# Fitting a nanobody to an ASCH domain-containing protein

This site on an ASCH domain-containing protein from Rhodococcus poses a mixed chemical problem. Lysines, an arginine and glutamates lie alongside aromatic and aliphatic side chains, so a binder has to cover greasy surface without stranding charges away from water.

Target sequence: MIIEVTEKIVRVRESDDLKRLHAEFSAVPPSAVAANVLVTSGLASAVEGDHILVSASALRELAGQSATTQDWSDSYQKMIDYAAGKGWYNPAADTIRVHIEVATTHHSE

Starting nanobody (VHH): QVQLVQSGGGLVQAGGSLRLSCAASVRLDDDYVVGWYRQAPGKQRELVADILSDDDIDYADSGKGRFTISRDNAKNTVYLQMNRLKPEDTAVYYCHAANRFRGTESAWGQGTQVTVSS

Predicted structure:
Amino acid sequence: MIIEVTEKIVRVRESDDLKRLHAEFSAVPPSAVAANVLVTSGLASAVEGDHILVSASALRELAGQSATTQDWSDSYQKMIDYAAGKGWYNPAADTIRVHIEVATTHHSE
Amino acid sequence: QVQLVQSGGGLVQAGGSLRLSCAASVRLDDDYVVGWYRQAPGKQRELVADILSDDDIDYADSGKGRFTISRDNAKNTVYLQMNRLKPEDTAVYYCHAANRFRGTESAWGQGTQVTVSS
Repeated sequence: MIIEVTEKIVRVRESDDLKRLHAEFSAVPPSAVAANVLVTSGLASAVEGDHILVSASALRELAGQSATTQDWSDSYQKMIDYAAGKGWYNPAADTIRVHIEVATTHHSE
Repeated sequence: QVQLVQSGGGLVQAGGSLRLSCAASVRLDDDYVVGWYRQAPGKQRELVADILSDDDIDYADSGKGRFTISRDNAKNTVYLQMNRLKPEDTAVYYCHAANRFRGTESAWGQGTQVTVSS
């Protein structure tokens, strides 16, 4: 699962791949415009160094719109449980720490 | 940096079996997804199977019911057991390991040829 943040939109790619999760920006650190697009979308509250704090409920809703696998919701919860075991999930805020990476050119697969 | 070394493969008659091995230079625990991919001549590289844990395994339809992926964390090795091989399974097989939450921490194995004769 890849959270793609541009200077115009936020979208989720590979919503059916719940084994992996990261965020992609065109540059790291993100531009002020891209960071504002992310915050305005309601998916995350801020950019914090090399990660974002993503609402687990907002991500479930957004990624779930393009999900095609049976049992997707259970698999999503397993991904959150993994993040919790690593200390990357804040249950009080319902947020996941998601690493920021520079977007690669074209995923043909 | 993760380095992957593949072993196994070769020539086998249709209906035969092969076991592919993929050994990692570092410990690959629950932080990595390990998969097997294949590429036949003139085709795109396709997923065959991937494994996160014994409870989180996915198979492509082409090998479902015939192929078994498994992981030995003590040996840092992932296996693909291929049974009832068909000529259509002829390809170069690649293992791939990716960190779950750091997508740039990934590596490919060198590839191994599997040839299934009729």

Every structure and every effect on binding described here comes from computation, not experiment. Numbering is sequential along each chain, and residues belong to the binder unless marked as the target's. Each candidate is built on and compared with the reference, the best design so far.

## CDR3 and the hydrophobic patch

Phe101Tyr adds a hydroxyl to a ring nestled among the target's Leu21, Met79, Tyr82, Ala83 and Trp88. The predicted effect on affinity is detrimental. No reliable pose emerges, perhaps because this nonpolar patch offers a hydroxyl no partner.

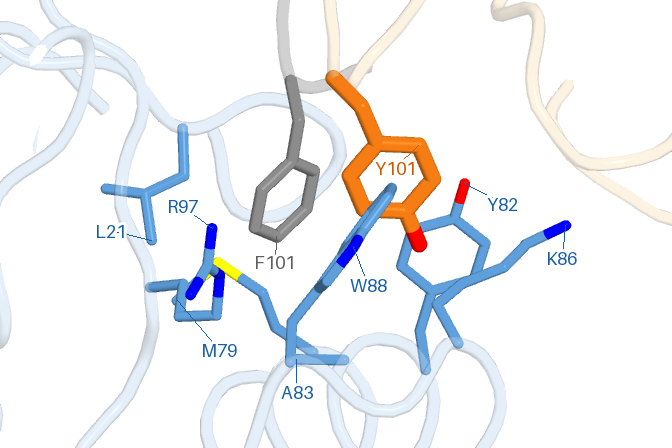
Phe101Tyr laid onto the earlier pose near target Leu21, Met79, Tyr82 and Trp88, with the old side chain gray, the new one orange and target residues blue. Throughout, dashed lines are the polar contacts of just the one model drawn; a bond that most other predictions lack is treated as absent in the text.

## Around the target's basic residues

Ser53Asp puts a charge at a CDR2 position with no steady target contact. In this variant the modelled hold on the target is stronger, and it becomes the reference. Asp53 finds no steady partner either, but Asp50 gains a salt bridge to target Arg20, Asp56 loses its bridge to target Lys19, and Asp58 nears the like-charged target Asp17. General attraction to a basic surface may explain the gain.

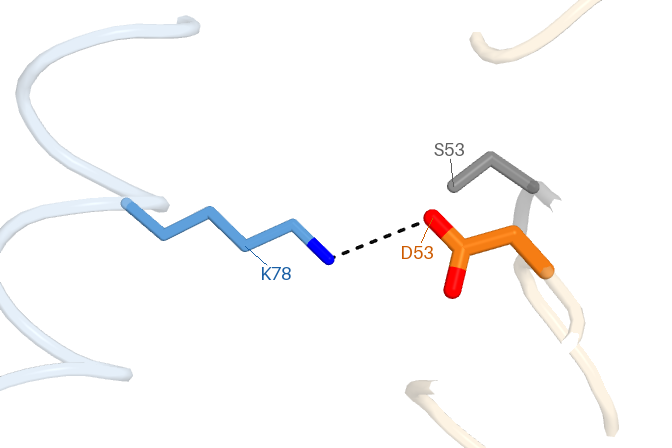
Ser53Asp, shown with target Lys78.

Val33Ile enlarges a CDR1 side chain resting against target Lys19 and Arg20. The prediction is a severe impairment. The binder can no longer be placed with confidence, which suggests little spare room here.

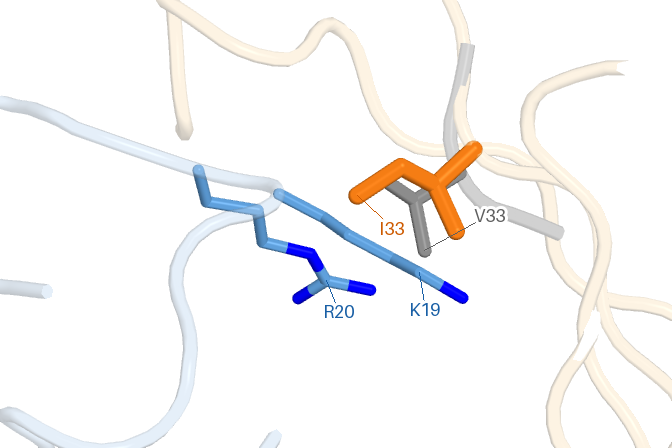
Val33Ile, shown with target Lys19 and Arg20.

## Side chains of CDR3 and CDR2

Thr104Lys replaces a CDR3 threonine lying against target Glu101. Compared with the reference, the computed outcome is a gain, and the change is kept. Lys104 preserves that packing and adds a backbone hydrogen bond to the same glutamate. A positive charge plausibly suits this acidic neighbor, although no salt bridge appears.

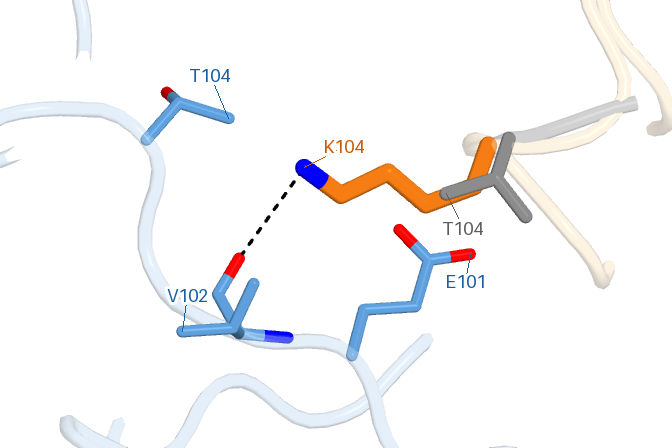
Thr104Lys, shown with the target's Glu101, Val102 and Thr104.

Leu52Ala trims a CDR2 side chain that leans on target Lys19. Once it is introduced, the predicted interaction weakens sharply. Alanine still touches the lysine and Asp56 regains its bridge there, but Asp50 loses target Arg20, Arg100 loses the target's Leu18 backbone, and Phe101 loses target Met79. Leucine's bulk probably helps seat the surrounding loops.

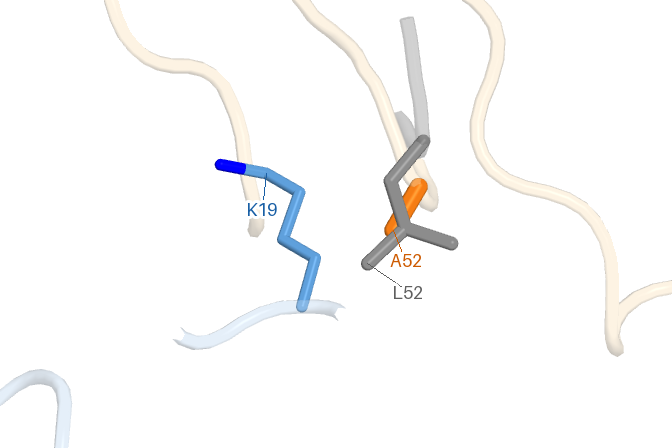
Leu52Ala, shown with target Lys19.

Phe101His offers a smaller, polar ring to the patch running from target Leu21 to Trp88. Introduce it and you get a steep decline in predicted binding, with no dependable pose. Taken with the tyrosine result, this suggests that the patch prefers a wholly nonpolar ring.

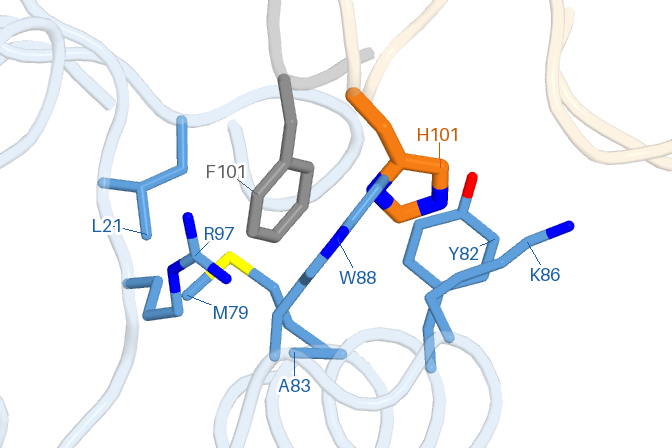
Phe101His laid onto the earlier pose near target Leu21, Met79, Tyr82 and Trp88.

Asp55Ser removes a CDR2 charge that only grazes target Lys78. Essentially no effect on affinity is expected, and the reference stands. Serine grazes the same lysine, so the carboxylate seems to contribute little.

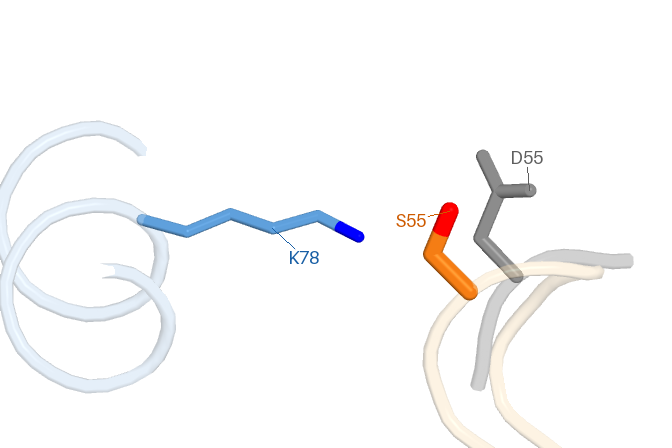
Asp55Ser, shown with target Lys78.

Asp55Leu puts a hydrophobic group at that same glancing contact with target Lys78. The modelled hold is about unchanged, and Asp55 stays. Leucine hardly reaches the lysine either, so the position is probably too peripheral for its chemistry to matter.

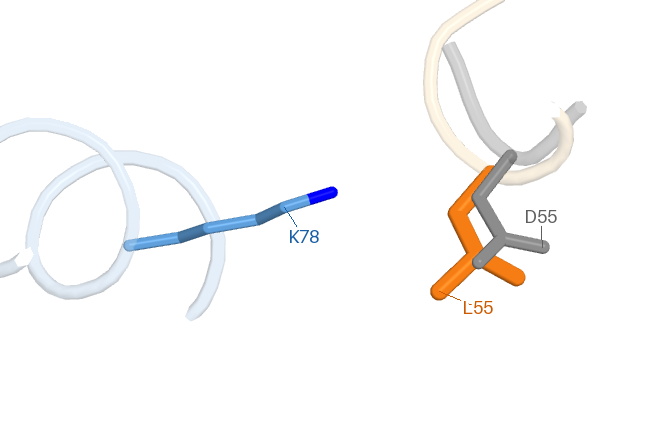
Asp55Leu, shown with target Lys78.

## The target's Lys19 loop

Arg100His changes a CDR3 residue that hydrogen bonds to the backbone of target Leu18 and Lys19, lies against target Lys19 and Tyr82, and pairs main chain to main chain with target Leu21. A large impairment is predicted. No trustworthy pose remains, and histidine is presumably too short to reproduce arginine's bonds.

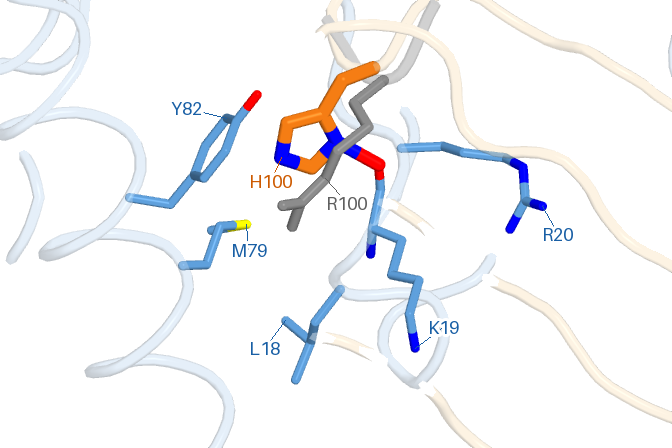
Arg100His, shown with target Leu18, Lys19, Arg20 and Tyr82.

Val33Gly + Ala98Gly + Glu105Arg removes the valine lying against target Lys19 and Arg20 and alters two CDR3 residues without steady target contacts. The computed outcome is a gain, and all three changes enter the reference. Gly33 just brushes target Arg20, while Gly98 and Arg105 have no steady partners.

The pose shifts, however. Asp30 takes over from Asp31 in bridging to target Lys86, Asp53 replaces Asp31 in hydrogen bonding to target Tyr82 and also packs against it, and Asp50 loses target Arg20. The smaller side chains may let the binder resettle, but no single change can be credited.

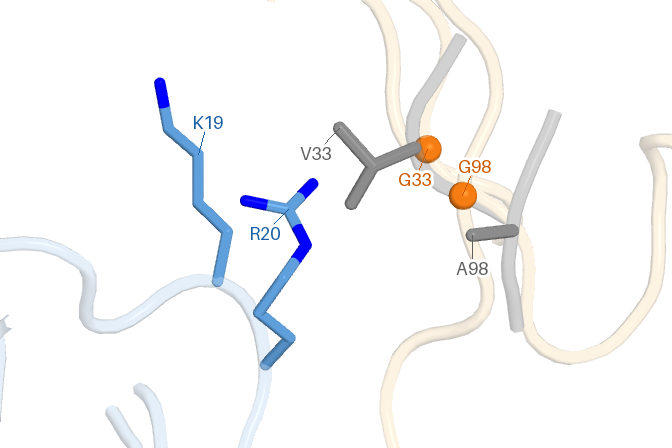
Val33Gly + Ala98Gly, shown with target Lys19 and Arg20.

## CDR3 along the strands and aromatic rings

Lys104Ser shortens a side chain that now rests against target His22 and Glu101, forms a salt bridge with target Glu24, and hydrogen bonds to the target's Thr104 and Val102 backbone. With serine in place, the predicted interaction weakens. Ser104 hydrogen bonds only to target Glu101. Among other rearrangements, Asp31 reclaims target Lys86 from Asp30, and Phe101 loses target Leu21. Lysine's reach and charge both seem useful.

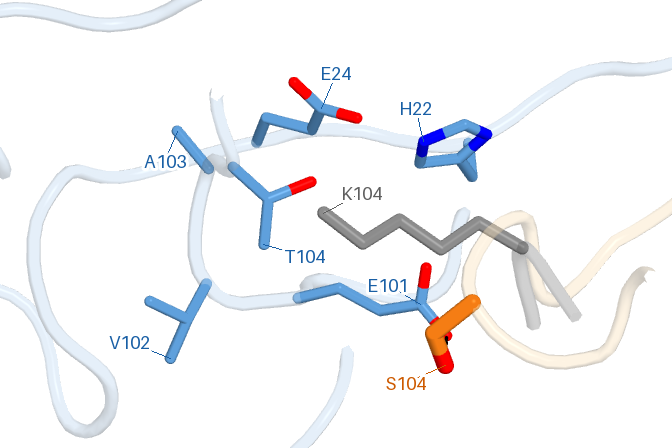
Lys104Ser, shown with the target's His22, Glu24, Glu101, Val102 and Thr104.

Arg102Phe sets an aromatic ring where arginine lies against target Trp88. Make this change and predicted binding falls steeply. With no credible pose the cause is uncertain, though a rigid ring may not fit where a flexible, charged chain does.

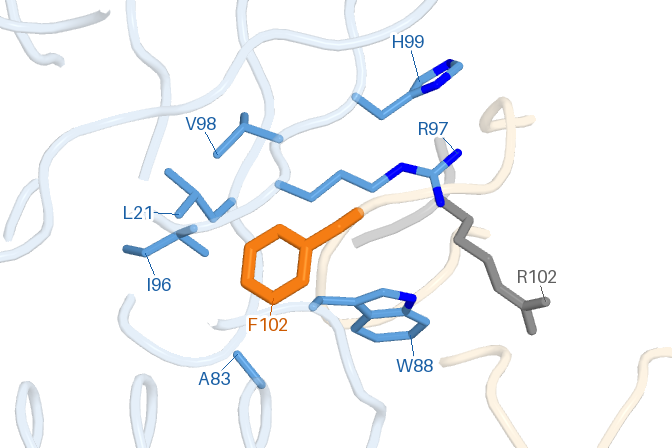
Arg102Phe, shown with target Trp88, Ile96 and His99.

Arg100Phe replaces the arginine that now bonds to the backbone of target Lys19 and Leu21 and rests on target Arg20 and Tyr82. The expected effect on affinity is strongly detrimental, and the binder finds no convincing placement. A phenyl ring cannot donate hydrogen bonds, so packing alone is probably insufficient.

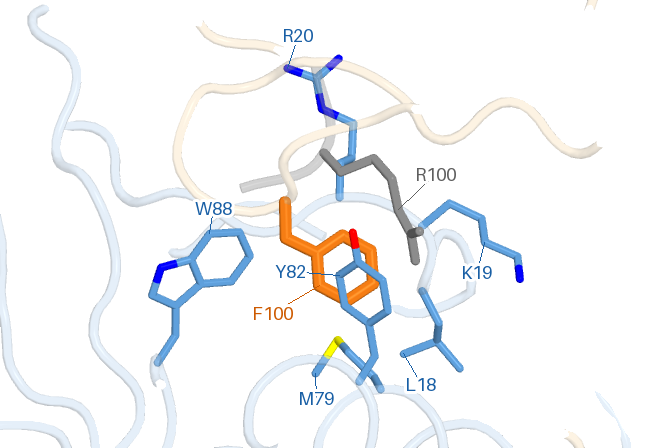
Arg100Phe, shown with target Lys19, Arg20 and Tyr82.

## Charged contacts across the interface

Asp50Glu lengthens a CDR2 acid that both packs against and pairs with target Lys19. In this variant the modelled hold is far weaker. Glu50 bridges to target Arg20 instead and the pose shifts: Asp54 leaves target Tyr82, Asp56 loses target Lys78, and Asp31 replaces Asp30 at target Lys86. New packing by Arg100 and Phe101 apparently cannot compensate. With charge conserved, carboxylate placement is the likely issue.

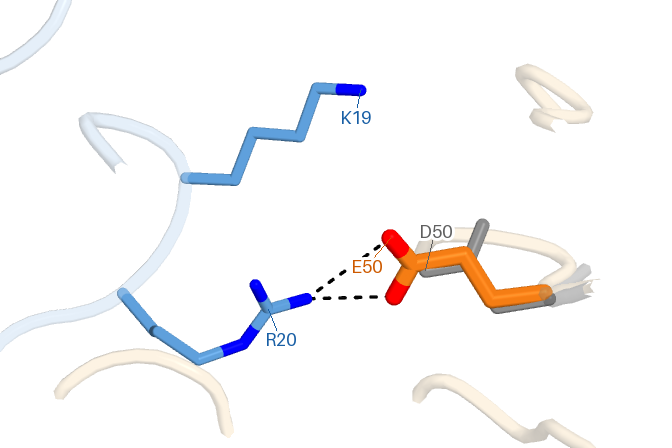
Asp50Glu with target Lys19 and Arg20, the old binder laid onto the new pose.

Gly33Arg + Asp58Asn + Lys104His alters the glycine brushing target Arg20, an aspartate paired with target Lys19, and the lysine bridging to target Glu24. The prediction is a severe impairment, without a reliable pose. Crowding, charge repulsion at position 33 and lost salt bridges are all plausible, but cannot be separated.

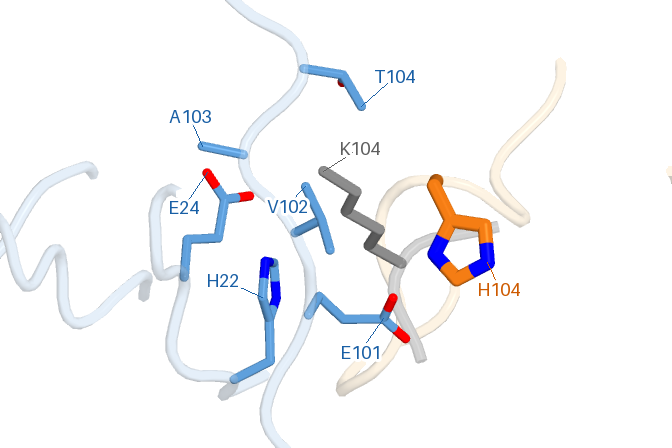
Lys104His laid onto the earlier pose near target His22, Glu24 and Glu101.

Arg100Lys keeps the charge of the residue that bonds to the target's Lys19 backbone and lies against its Arg20 and Tyr82. Once it is introduced, the computed interaction weakens greatly, and no pose is well supported. With histidine and phenylalanine also disfavored, the flat, hydrogen-bonding guanidinium group appears to be what matters.

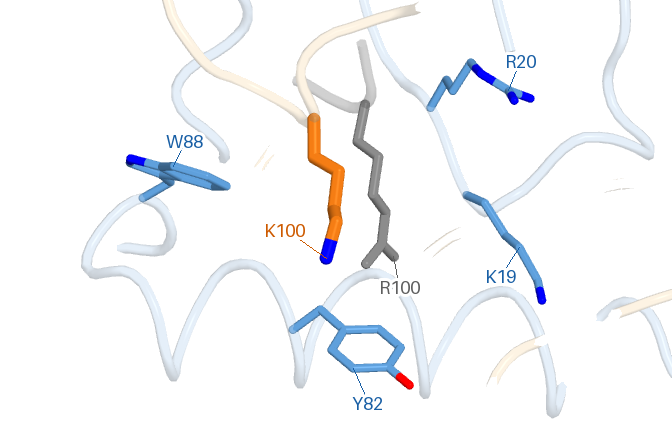
Arg100Lys, shown with target Lys19, Arg20, Tyr82 and Trp88.

Asp53Asn neutralizes a residue that now packs against and hydrogen bonds to target Tyr82 while bridging to target Lys86. What you get is a large decline in predicted binding and no dependable pose. Since asparagine is nearly the same shape, charge is the likely requirement, in keeping with the earlier gain over serine.

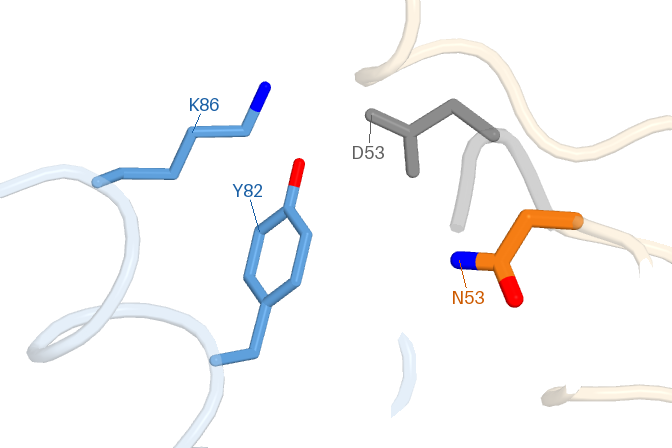
Asp53Asn laid onto the earlier pose near target Tyr82 and Lys86.

Asp31Glu + Gly33Asp + Lys104Tyr changes an aspartate skimming target Tyr82 and Trp88, the glycine beside target Arg20, and the lysine engaging target His22, Glu24 and Glu101. The predicted effect on affinity is strongly detrimental. The complex is too uncertain to assign blame, although losing the lysine was also unfavorable on its own.

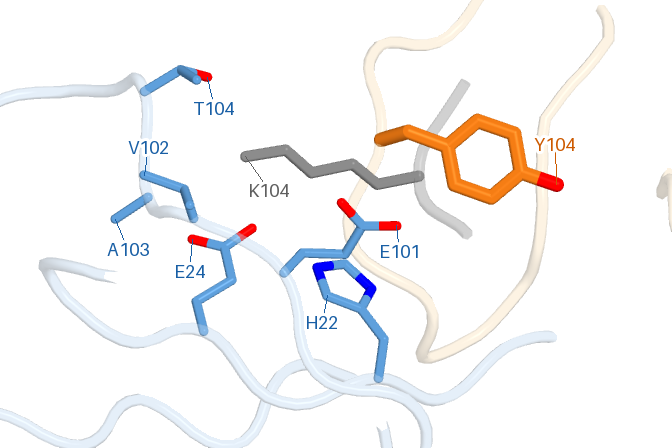
Lys104Tyr laid onto the earlier pose near target His22, Glu24 and Glu101.

## The whole interface

The best design carries Val33Gly + Ser53Asp + Ala98Gly + Thr104Lys + Glu105Arg. It is predicted to bind far better than the starting nanobody, with a confidently modelled interface.

Its sequence: QVQLVQSGGGLVQAGGSLRLSCAASVRLDDDYGVGWYRQAPGKQRELVADILDDDDIDYADSGKGRFTISRDNAKNTVYLQMNRLKPEDTAVYYCHAGNRFRGKRSAWGQGTQVTVSS

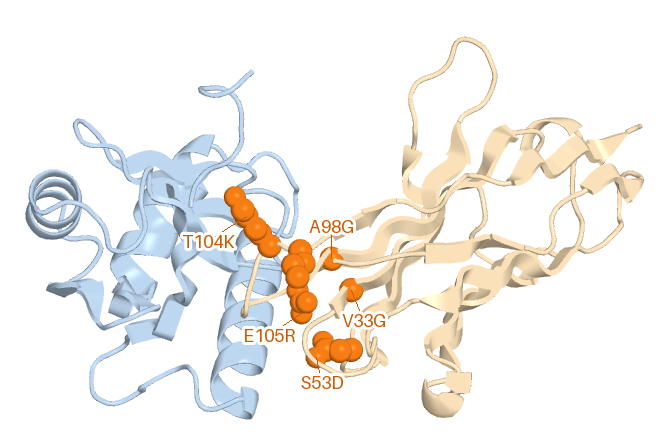
The final complex, with the target pale blue, the binder pale orange and side chains that differ from the start as orange spheres.

In CDR3, the predictions favor arginine at 100 for the target's Lys19 backbone, phenylalanine at 101 for the hydrophobic patch, arginine at 102 against target Trp88, and a long, positive lysine at 104 reaching target Glu24. Around these they favor aspartates facing the target's lysines: Asp50 and Asp58 meet target Lys19, Asp30 and Asp53 meet target Lys86, and Asp56 meets target Lys78. Of those acids, only Asp50 and Asp53 are tested individually. Leucine at 52 supplies useful bulk, while position 55 tolerates both serine and leucine.

The glycines at 33 and 98 and the arginine at 105 are supported only as a set. The predictions argue against polar rings at 101, substitutes for arginine at 100 (even lysine), enlarging position 33, lengthening the acid at 50 and neutralizing the one at 53.